A binder at this site must cover the greasy leucine and alanine side chains of neighbouring helices while also accommodating the charged residues and exposed backbone around them. The target is a bifunctional (p)ppGpp synthetase/guanosine-3',5'-bis(diphosphate) 3'-pyrophosphohydrolase, possibly just one domain of it, and the binder is an antibody Fv.

Target sequence: MSTLERAIVVATRAHEGQYDKGGAAYILHPLRVMMQVSTPEQRIVAVLHDVIEDTPLTLSDLAREGFTLKILAALLALSRRDGESYEDFVVRLGCDPLARTVKMADLADNSDLSRIACPGPADLARLARYRQASAYLQALA

Starting antibody: VH: EVKLVESGPELKKPGETVKISCKASGFTFTHNFMNWVKQAPGKGLKWMGWIEAGYGYTTYADDFKGRFAFSLETSASTAYLQINNLKNEDTATYFCARVEYTEEYMDYWGQGTTLTVSS VL: DIVMTQAPATLSVTPGDRVSLSCRASQSVYNYLYWYQQKSHESPRLLLKYVSTLVSGIPSRFSGSGSGSDFTLTINSVEPEDVGMYYCQNSYTAFPTFGGGTKLEIK

Predicted starting complex, target first:
């Protein structure tokens, strides 16, 4: 079974050269989300949660790194499917306790407007969606 | 009730191809890792790999890279094991086995498909 | 690459005996250890998950113990229907491995 340290290395290398909307290194987002959760499994899922969506790494690559099926399943739950509405995505991931916990921390980090210099209408619309998702997931907990 | 039903026995010659099916019912097919396990006559269980039923990601054990391919027919809730260029050593019973999301063990198994490869 | 070693290869017993089957991993697998039973001409079935958690429908005479790299399946009072093969399996990674099995037979 791979360690939290290995997960941090994998995520850091996979996100290298990526930046957020504020111009900061993208890896800082998964690291902040990781620091907002408590168990080793939650932290591993948190730091890896965008790797499948945002990098060339696949679930099979992560399996070869030695992560368990439970972690891999949570990472898939956190990955939006083609043609899936955002609302259906949130409902689906809410059924996985690991994914649910990590998503609430992810939404909290993504809702921080202080990292966006000039938020526009698209940013505010996205924030409203995140608030709805967070409320839904909190009600499940 | 959860069921995994595999296709019937196969008799083949070396060099041929076989495709074994595993039809699932009683659970959400796209929320599992479908594992394949080989058992040669008189031998133990040997894990071959899995296919993730929602996205089709595959992982193969080292001894089963190459001639072996996992696939899905999601609309029929069916997983497939294809073995190309059959060899006598492929003579075995092949099981499909489910690992449900959030779990890490094979809780339901197919009845097994017996494959005999002989000249 | 985790090797699971089971002993003995064959265990011959009398009904009513208390028996223990050994499973040793080549490295610690913590509690990611499962036991399966396979009767003749049948598929395997899960007996115990996470070392000691009995699966619903499995008789209470089956129990599991151990941690790390050394594990034991115990059958408190063997019944004739318990004849078969017993396999341990780890899920320490997404690449599970099985032990070689222990054959349980009646004298």

Every structure and every statement about binding here comes from calculation, not experiment. Numbering runs sequentially along each chain rather than following an antibody scheme. Antibody residues are always marked VH or VL, and unmarked residues belong to the target. Each trial edits the parent sequence, meaning the best design so far.

Trial 1. What happens when VH Y57E in CDR-H2 is combined with VL A94V in CDR-L3?

Prediction: The pair is strongly disfavored by the calculation. In the parent sequence, VH Tyr57 lies against Thr58, Leu59 and Leu76, while VL Ala94 nestles by Ala63 and Leu69 and forms a backbone hydrogen bond with Phe67. The variant cannot be placed reliably, so its contacts are unknown. A charge beside leucines or crowding by valine could each be responsible.

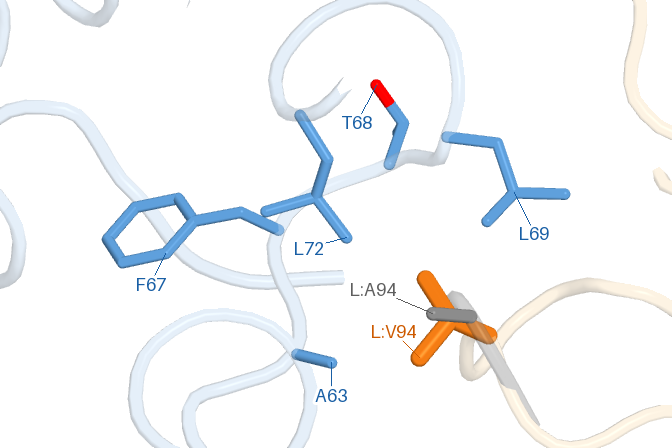
VL A94V near target Ala63, Phe67 and Leu69; in close-ups, the old side chain is gray, the new one orange and the target's residues blue. In every panel, a dashed line is a polar contact in that particular model; the discussion ignores those that don't recur across predictions.

Trial 2. How does the design respond to VL Y92L in CDR-L3?

Prediction: Computed binding is essentially unchanged. VL Tyr92 touches Met1 and shares a backbone hydrogen bond with it. Leucine keeps the contact without that bond, suggesting that the aromatic ring is dispensable. The parent sequence stays.

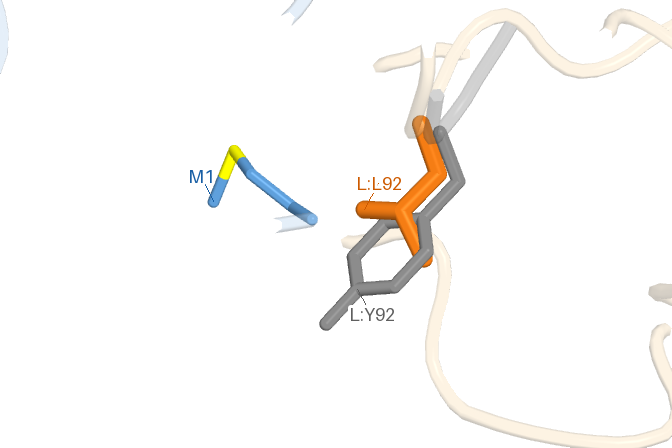
VL Y92L beside target Met1.

Trial 3. What does a larger ring, VH Y57W, do in CDR-H2?

Prediction: Predicted affinity decreases. Tryptophan retains tyrosine's contacts with Thr58 and Leu59 but loses Leu76. Elsewhere, VH Phe33 gains Leu72 and VH Glu104 bonds to the Leu69 backbone, while VH Lys65 comes close to the similarly charged Arg64. The bigger ring may fit less well among the leucines, and tyrosine is retained.

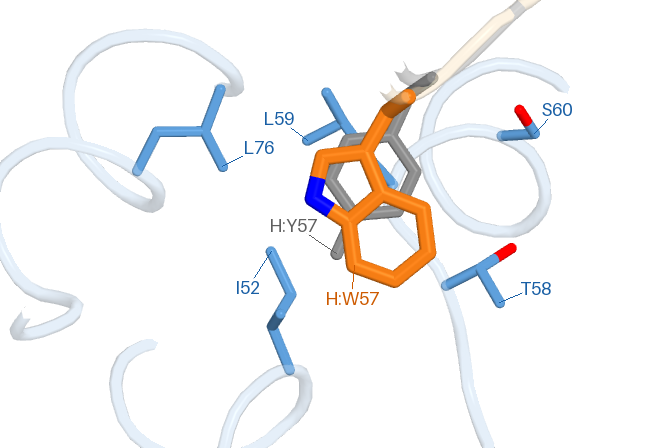
VH Y57W near target Thr58, Leu59 and Leu76.

Trial 4. What follows from placing an acid in CDR-L3 with VL Y92E?

Prediction: Computed binding goes up. Like tyrosine, glutamate touches Met1, but it now hydrogen-bonds to the Met1 backbone through its side chain. A carboxylate plausibly suits the start of the target chain, offering an interaction that leucine cannot. Farther away, VH His31 reaches Arg92, VH Phe33 reaches Leu72 and VH Glu104 bonds to the Leu69 backbone. This variant becomes the parent sequence.

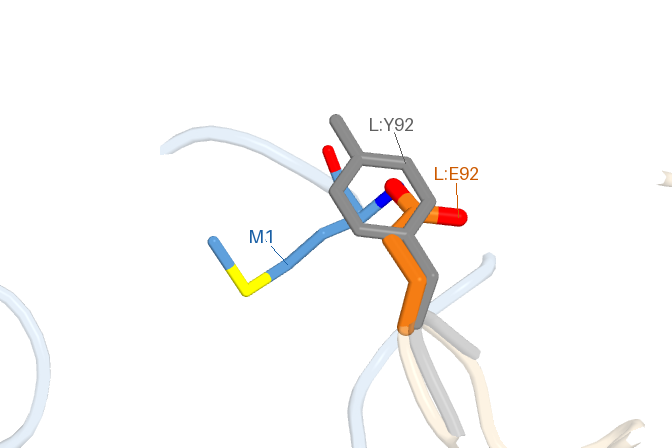
VL Y92E beside target Met1.

Trial 5. Does VH T30V in CDR-H1 make a difference?

Prediction: Predicted affinity holds about level. VH Thr30 only grazes Arg81, and valine makes no consistent contact with the target. The contact between VH His31 and Arg92 also disappears, with little apparent cost. The edit is not kept.

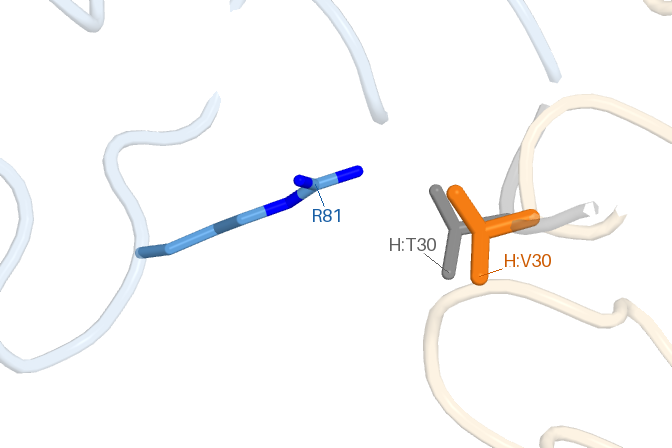
VH T30V near target Arg81.

Trial 6. What is the effect of removing a hydroxyl from CDR-H2 with VH Y55F?

Prediction: The edit is favored by the calculation. VH Tyr55 rests against Leu76 and Arg81 and hydrogen-bonds to the Ser79 backbone. Phenylalanine gives up that bond but contacts all of these residues, and the VH Thr30 backbone gains a hydrogen bond to Arg81. Perhaps the ring settles better without a hydroxyl to satisfy. VH Phe55 joins the parent sequence.

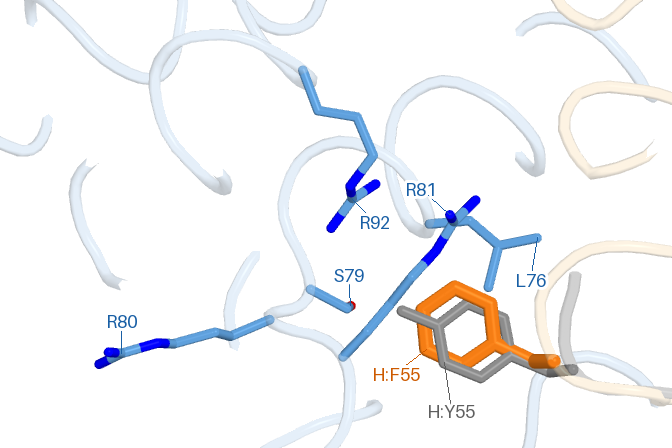
VH Y55F among target Leu76, Ser79, Arg80 and Arg81.

Trial 7. How does a small amide fare at the same position, with VH F55N?

Prediction: Computed binding goes down sharply. Where phenylalanine covers Leu76, Ser79 and Arg81, asparagine only brushes Leu76 and Arg81. VH Thr30 loses its bond to Arg81, and VH His31 parts from Arg92. Together with the tyrosine result, this suggests that the broad ring surface is what counts. Phenylalanine stays.

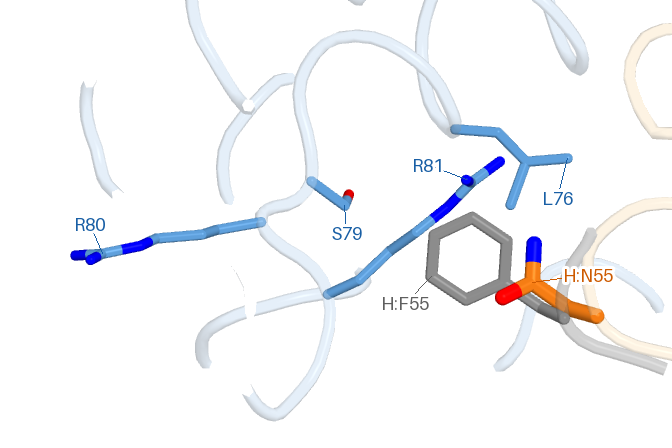
VH F55N near target Leu76, Ser79 and Arg81.

Trial 8. What comes of VL T93L in CDR-L3?

Prediction: Predicted affinity decreases greatly. VL Thr93 sits against Gly66 in a target loop, whereas leucine only skims Met1, Ala63, Gly66 and Phe67. Its neighbour VL Ala94 loses both its Ala63 contact and its backbone bond with Phe67. The longer side chain seems to unseat the loop, and new contacts from VH Thr59 to Ser60 and VH Glu104 to Leu69 do not compensate. The edit is dropped.

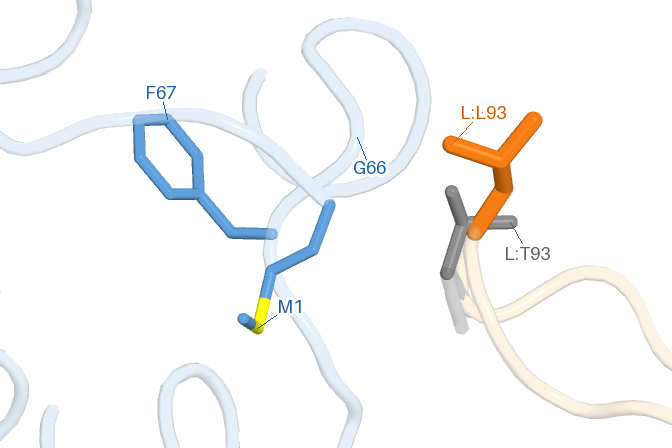
VL T93L near target Met1, Gly66 and Phe67.

Trial 9. What happens when VH E104Y replaces an acid with a ring in CDR-H3?

Prediction: The calculation strongly disfavors this edit. VH Glu104 lies near the like charge of Glu41, but it also hydrogen-bonds to Thr68 and leans on Lys70. Tyrosine removes the charge pairing and contacts Leu69 and Lys70, yet the Thr68 bond goes and VH Val99 loses Leu69. The ring may intrude on its neighbour's space. Glutamate remains.

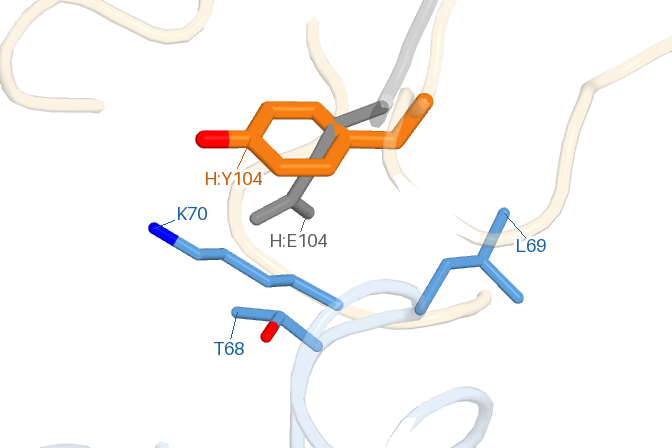
VH E104Y beside target Thr68, Leu69 and Lys70.

Trial 10. How do VH F33Y in CDR-H1 and VL A94N in CDR-L3 perform together?

Prediction: Computed binding goes down by a large margin. VH Phe33 normally covers Leu69, Leu72 and Ala73, and VL Ala94 fits between Ala63 and Leu69 while bonding to the Phe67 backbone. No dependable bound arrangement emerges for the variant. Both edits bring polar groups to a nonpolar surface, a plausible cost, but their effects cannot be separated. Neither is kept.

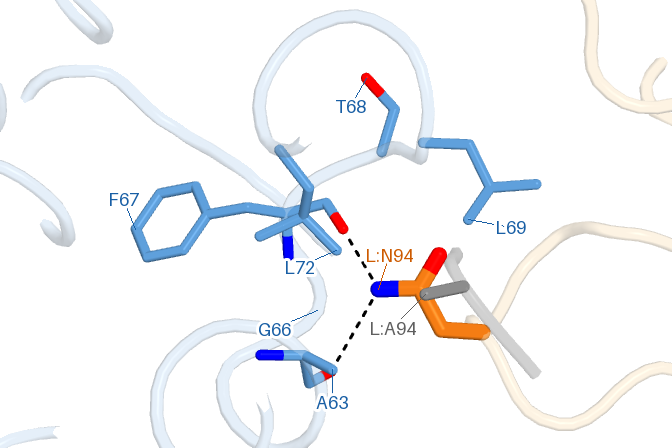
VL A94N near target Ala63, Phe67, Leu69 and Leu72.

Trial 11. What does extra bulk do in CDR-H3, with VH V99F?

Prediction: The edit is disfavored by the calculation. Valine and phenylalanine both contact Leu69, so the ring finds no new partner, although VH Thr30 gains a hydrogen bond to Arg81. The contacts do not explain the decline; crowding is one possibility. Valine stays.

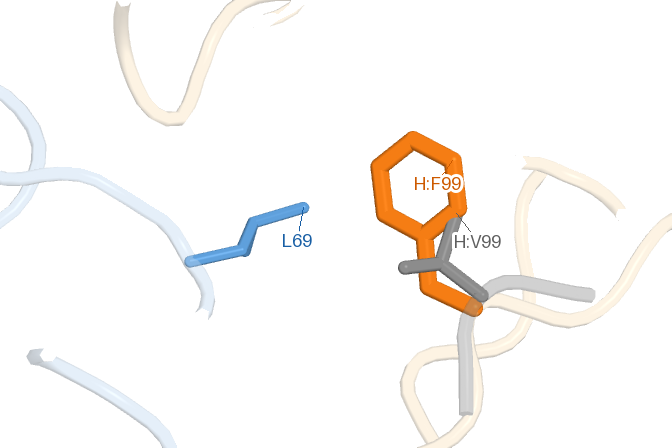
VH V99F beside target Leu69.

Trial 12. What is the result of putting proline into CDR-H2 with VH T58P?

Prediction: Computed binding hardly moves. The VH Thr58 backbone hydrogen-bonds to Ser60, which proline only brushes, and VH Tyr57 loses contact with the target's Thr58. Meanwhile VH Thr59 bonds to Ser60, the VH Tyr60 backbone bonds to Arg64, and VH Lys65 approaches that arginine's like charge. Gains and losses may cancel, and the parent sequence stands.

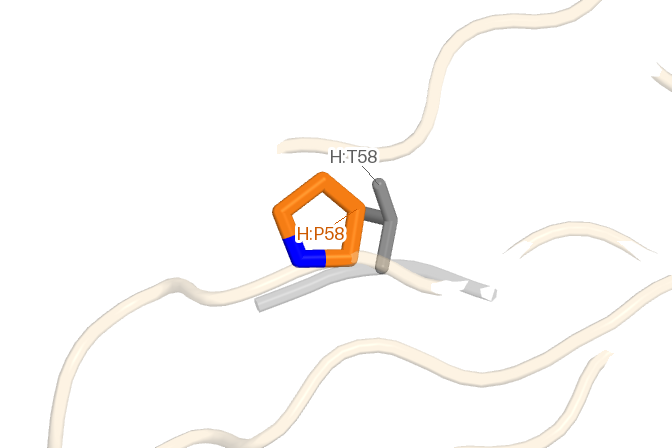
VH T58P, with no target residue close enough to be drawn.

Trial 13. Does trimming a CDR-H1 side chain with VH T30A matter?

Prediction: The calculation is indifferent. VH Thr30 bonds to Arg81 through its backbone, and alanine does the same. As with valine earlier, the identity of this side chain appears to matter little. Threonine is retained.

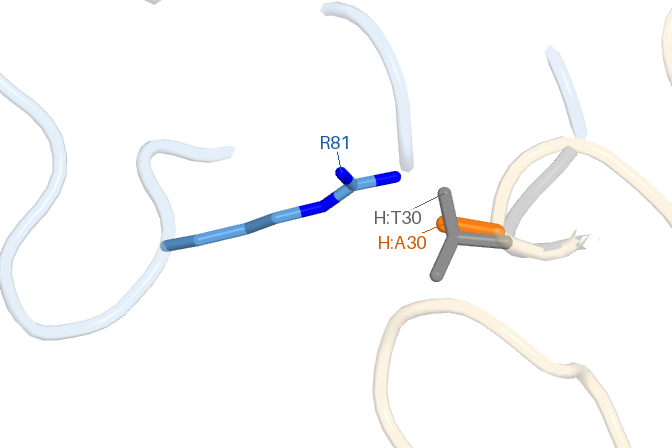
VH T30A near target Arg81.

Trial 14. What happens when VH E104Q neutralizes the CDR-H3 acid?

Prediction: Predicted affinity stays about the same. Glutamine preserves the Thr68 hydrogen bond and Lys70 contact, adds a bond to the Leu69 backbone and removes the like charge near Glu41. VH His31 loses Arg92. Since tyrosine fares much worse, a slender polar side chain seems more important than charge. The edit is not adopted.

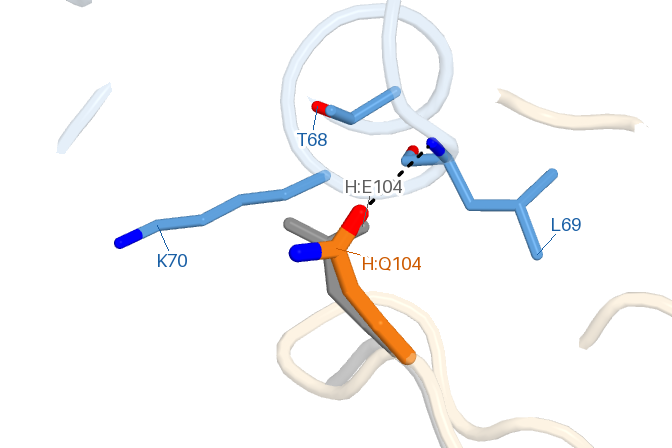
VH E104Q beside target Thr68, Leu69 and Lys70.

Trial 15. What do VH F33I in CDR-H1 and VL F95Y in CDR-L3 do as a pair?

Prediction: Predicted affinity decreases steeply. Isoleucine keeps Leu69 but loses the contacts that VH Phe33 makes with Leu72 and Ala73. VL Tyr95 touches Ala63 and Arg64 just as phenylalanine does, and VH Thr102 gains Asp96. Reduced coverage of the helix is a likely cause, though the added hydroxyl cannot be ruled out. Both phenylalanines stay.

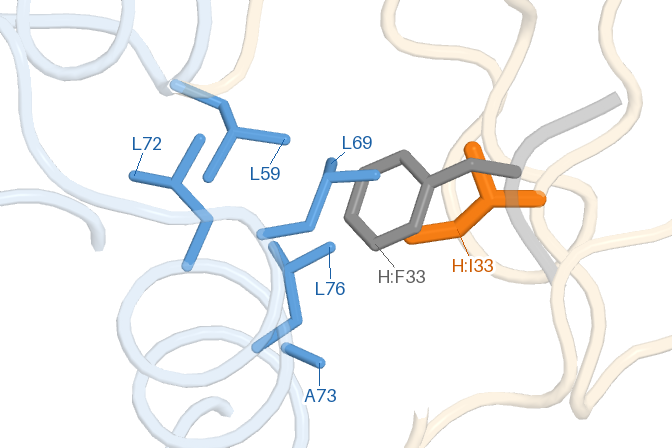
VH F33I near target Leu69, Leu72, Ala73 and Leu76.

Trial 16. How does the design fare with VH H31N in CDR-H1 plus VH T59V in CDR-H2?

Prediction: Computed binding goes up. VH His31 rests against Arg92, whereas asparagine hydrogen-bonds to Arg81, a natural donor for its amide oxygen. VH Thr59 only grazes Ser60 and Ala63, while valine sits more firmly against Ser60. VH Phe55 also gains Arg80, and VH Glu52 loses Leu59. Either edit or both could supply the benefit, and both enter the parent sequence.

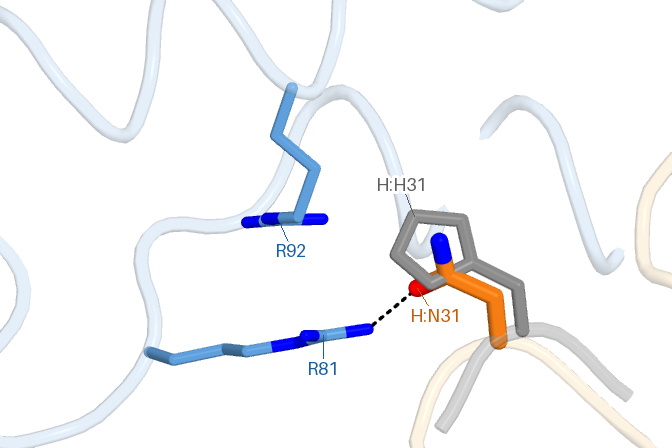
VH H31N near target Arg81 and Arg92.

Trial 17. What follows from combining VH V99Y and VH E104L in CDR-H3?

Prediction: This combination is heavily disfavored by the calculation. Tyrosine contacts Leu69, as valine does, while leucine abandons glutamate's partner Lys70 for Leu69. VH Tyr57 gains Ile52, but VH Trp50 loses Ala63, VH Tyr101 loses Leu76 and VL Tyr32 loses Met1. Crowding around Leu69 may shift the whole antibody, although neither edit can be blamed alone. The parent sequence is kept.

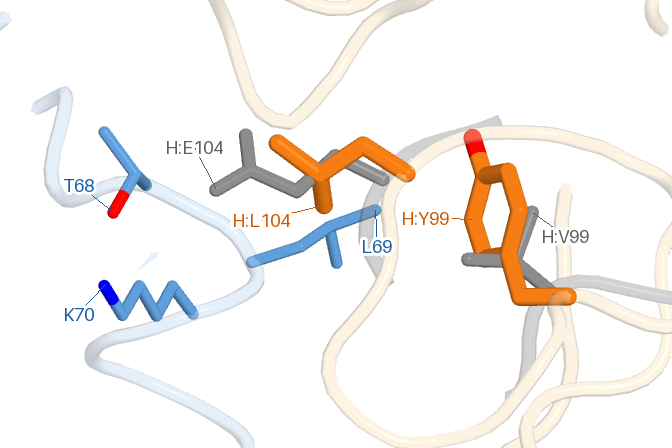
VH V99Y and VH E104L near target Thr68, Leu69 and Lys70.

The best design overall comes from trial 16 and carries VL Y92E with VH H31N, Y55F and T59V. Its predicted affinity is far higher than that of the starting antibody, and its interface is modelled with confidence.

Final antibody: VH: EVKLVESGPELKKPGETVKISCKASGFTFTNNFMNWVKQAPGKGLKWMGWIEAGFGYTVYADDFKGRFAFSLETSASTAYLQINNLKNEDTATYFCARVEYTEEYMDYWGQGTTLTVSS VL: DIVMTQAPATLSVTPGDRVSLSCRASQSVYNYLYWYQQKSHESPRLLLKYVSTLVSGIPSRFSGSGSGSDFTLTINSVEPEDVGMYYCQNSETAFPTFGGGTKLEIK

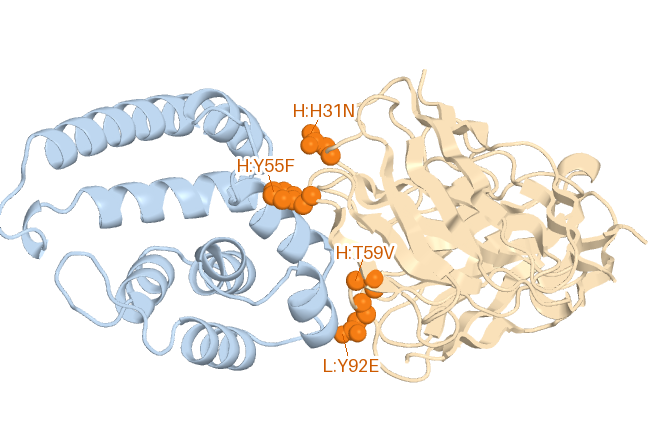
The whole final complex, with the target pale blue, the binder pale orange and side chains that differ from the start shown as orange spheres.

For this target, the predictions favor aromatic cover over the helical patch formed by Leu59, Ala63, Leu69, Leu72, Ala73 and Leu76. VH Phe33, Trp50, Tyr57 and Tyr101 provide it, with VL Phe95 beside Ala63 and Arg64, though not all are tested individually. VH position 55 needs a ring against Leu76 and the Ser79 to Arg81 loop, preferably phenylalanine. Around Leu69 and the loop before it, the calculation prefers the compact VH Val99, VL Thr93 and VL Ala94, the last bonding to the Phe67 backbone.

At the edges, the predictions favor well-placed polar groups: VL Glu92 at Met1, glutamate or glutamine at VH position 104 beside Lys70, and VH Asn31 at Arg81, supported only in combination with VH Val59. VH positions 30 and 58 tolerate the edits tried. The changes to avoid are extra bulk around Leu69 or at VH position 57, loss of the ring at VH position 55 and, on the weaker evidence of paired edits, new polar groups against the leucine patch.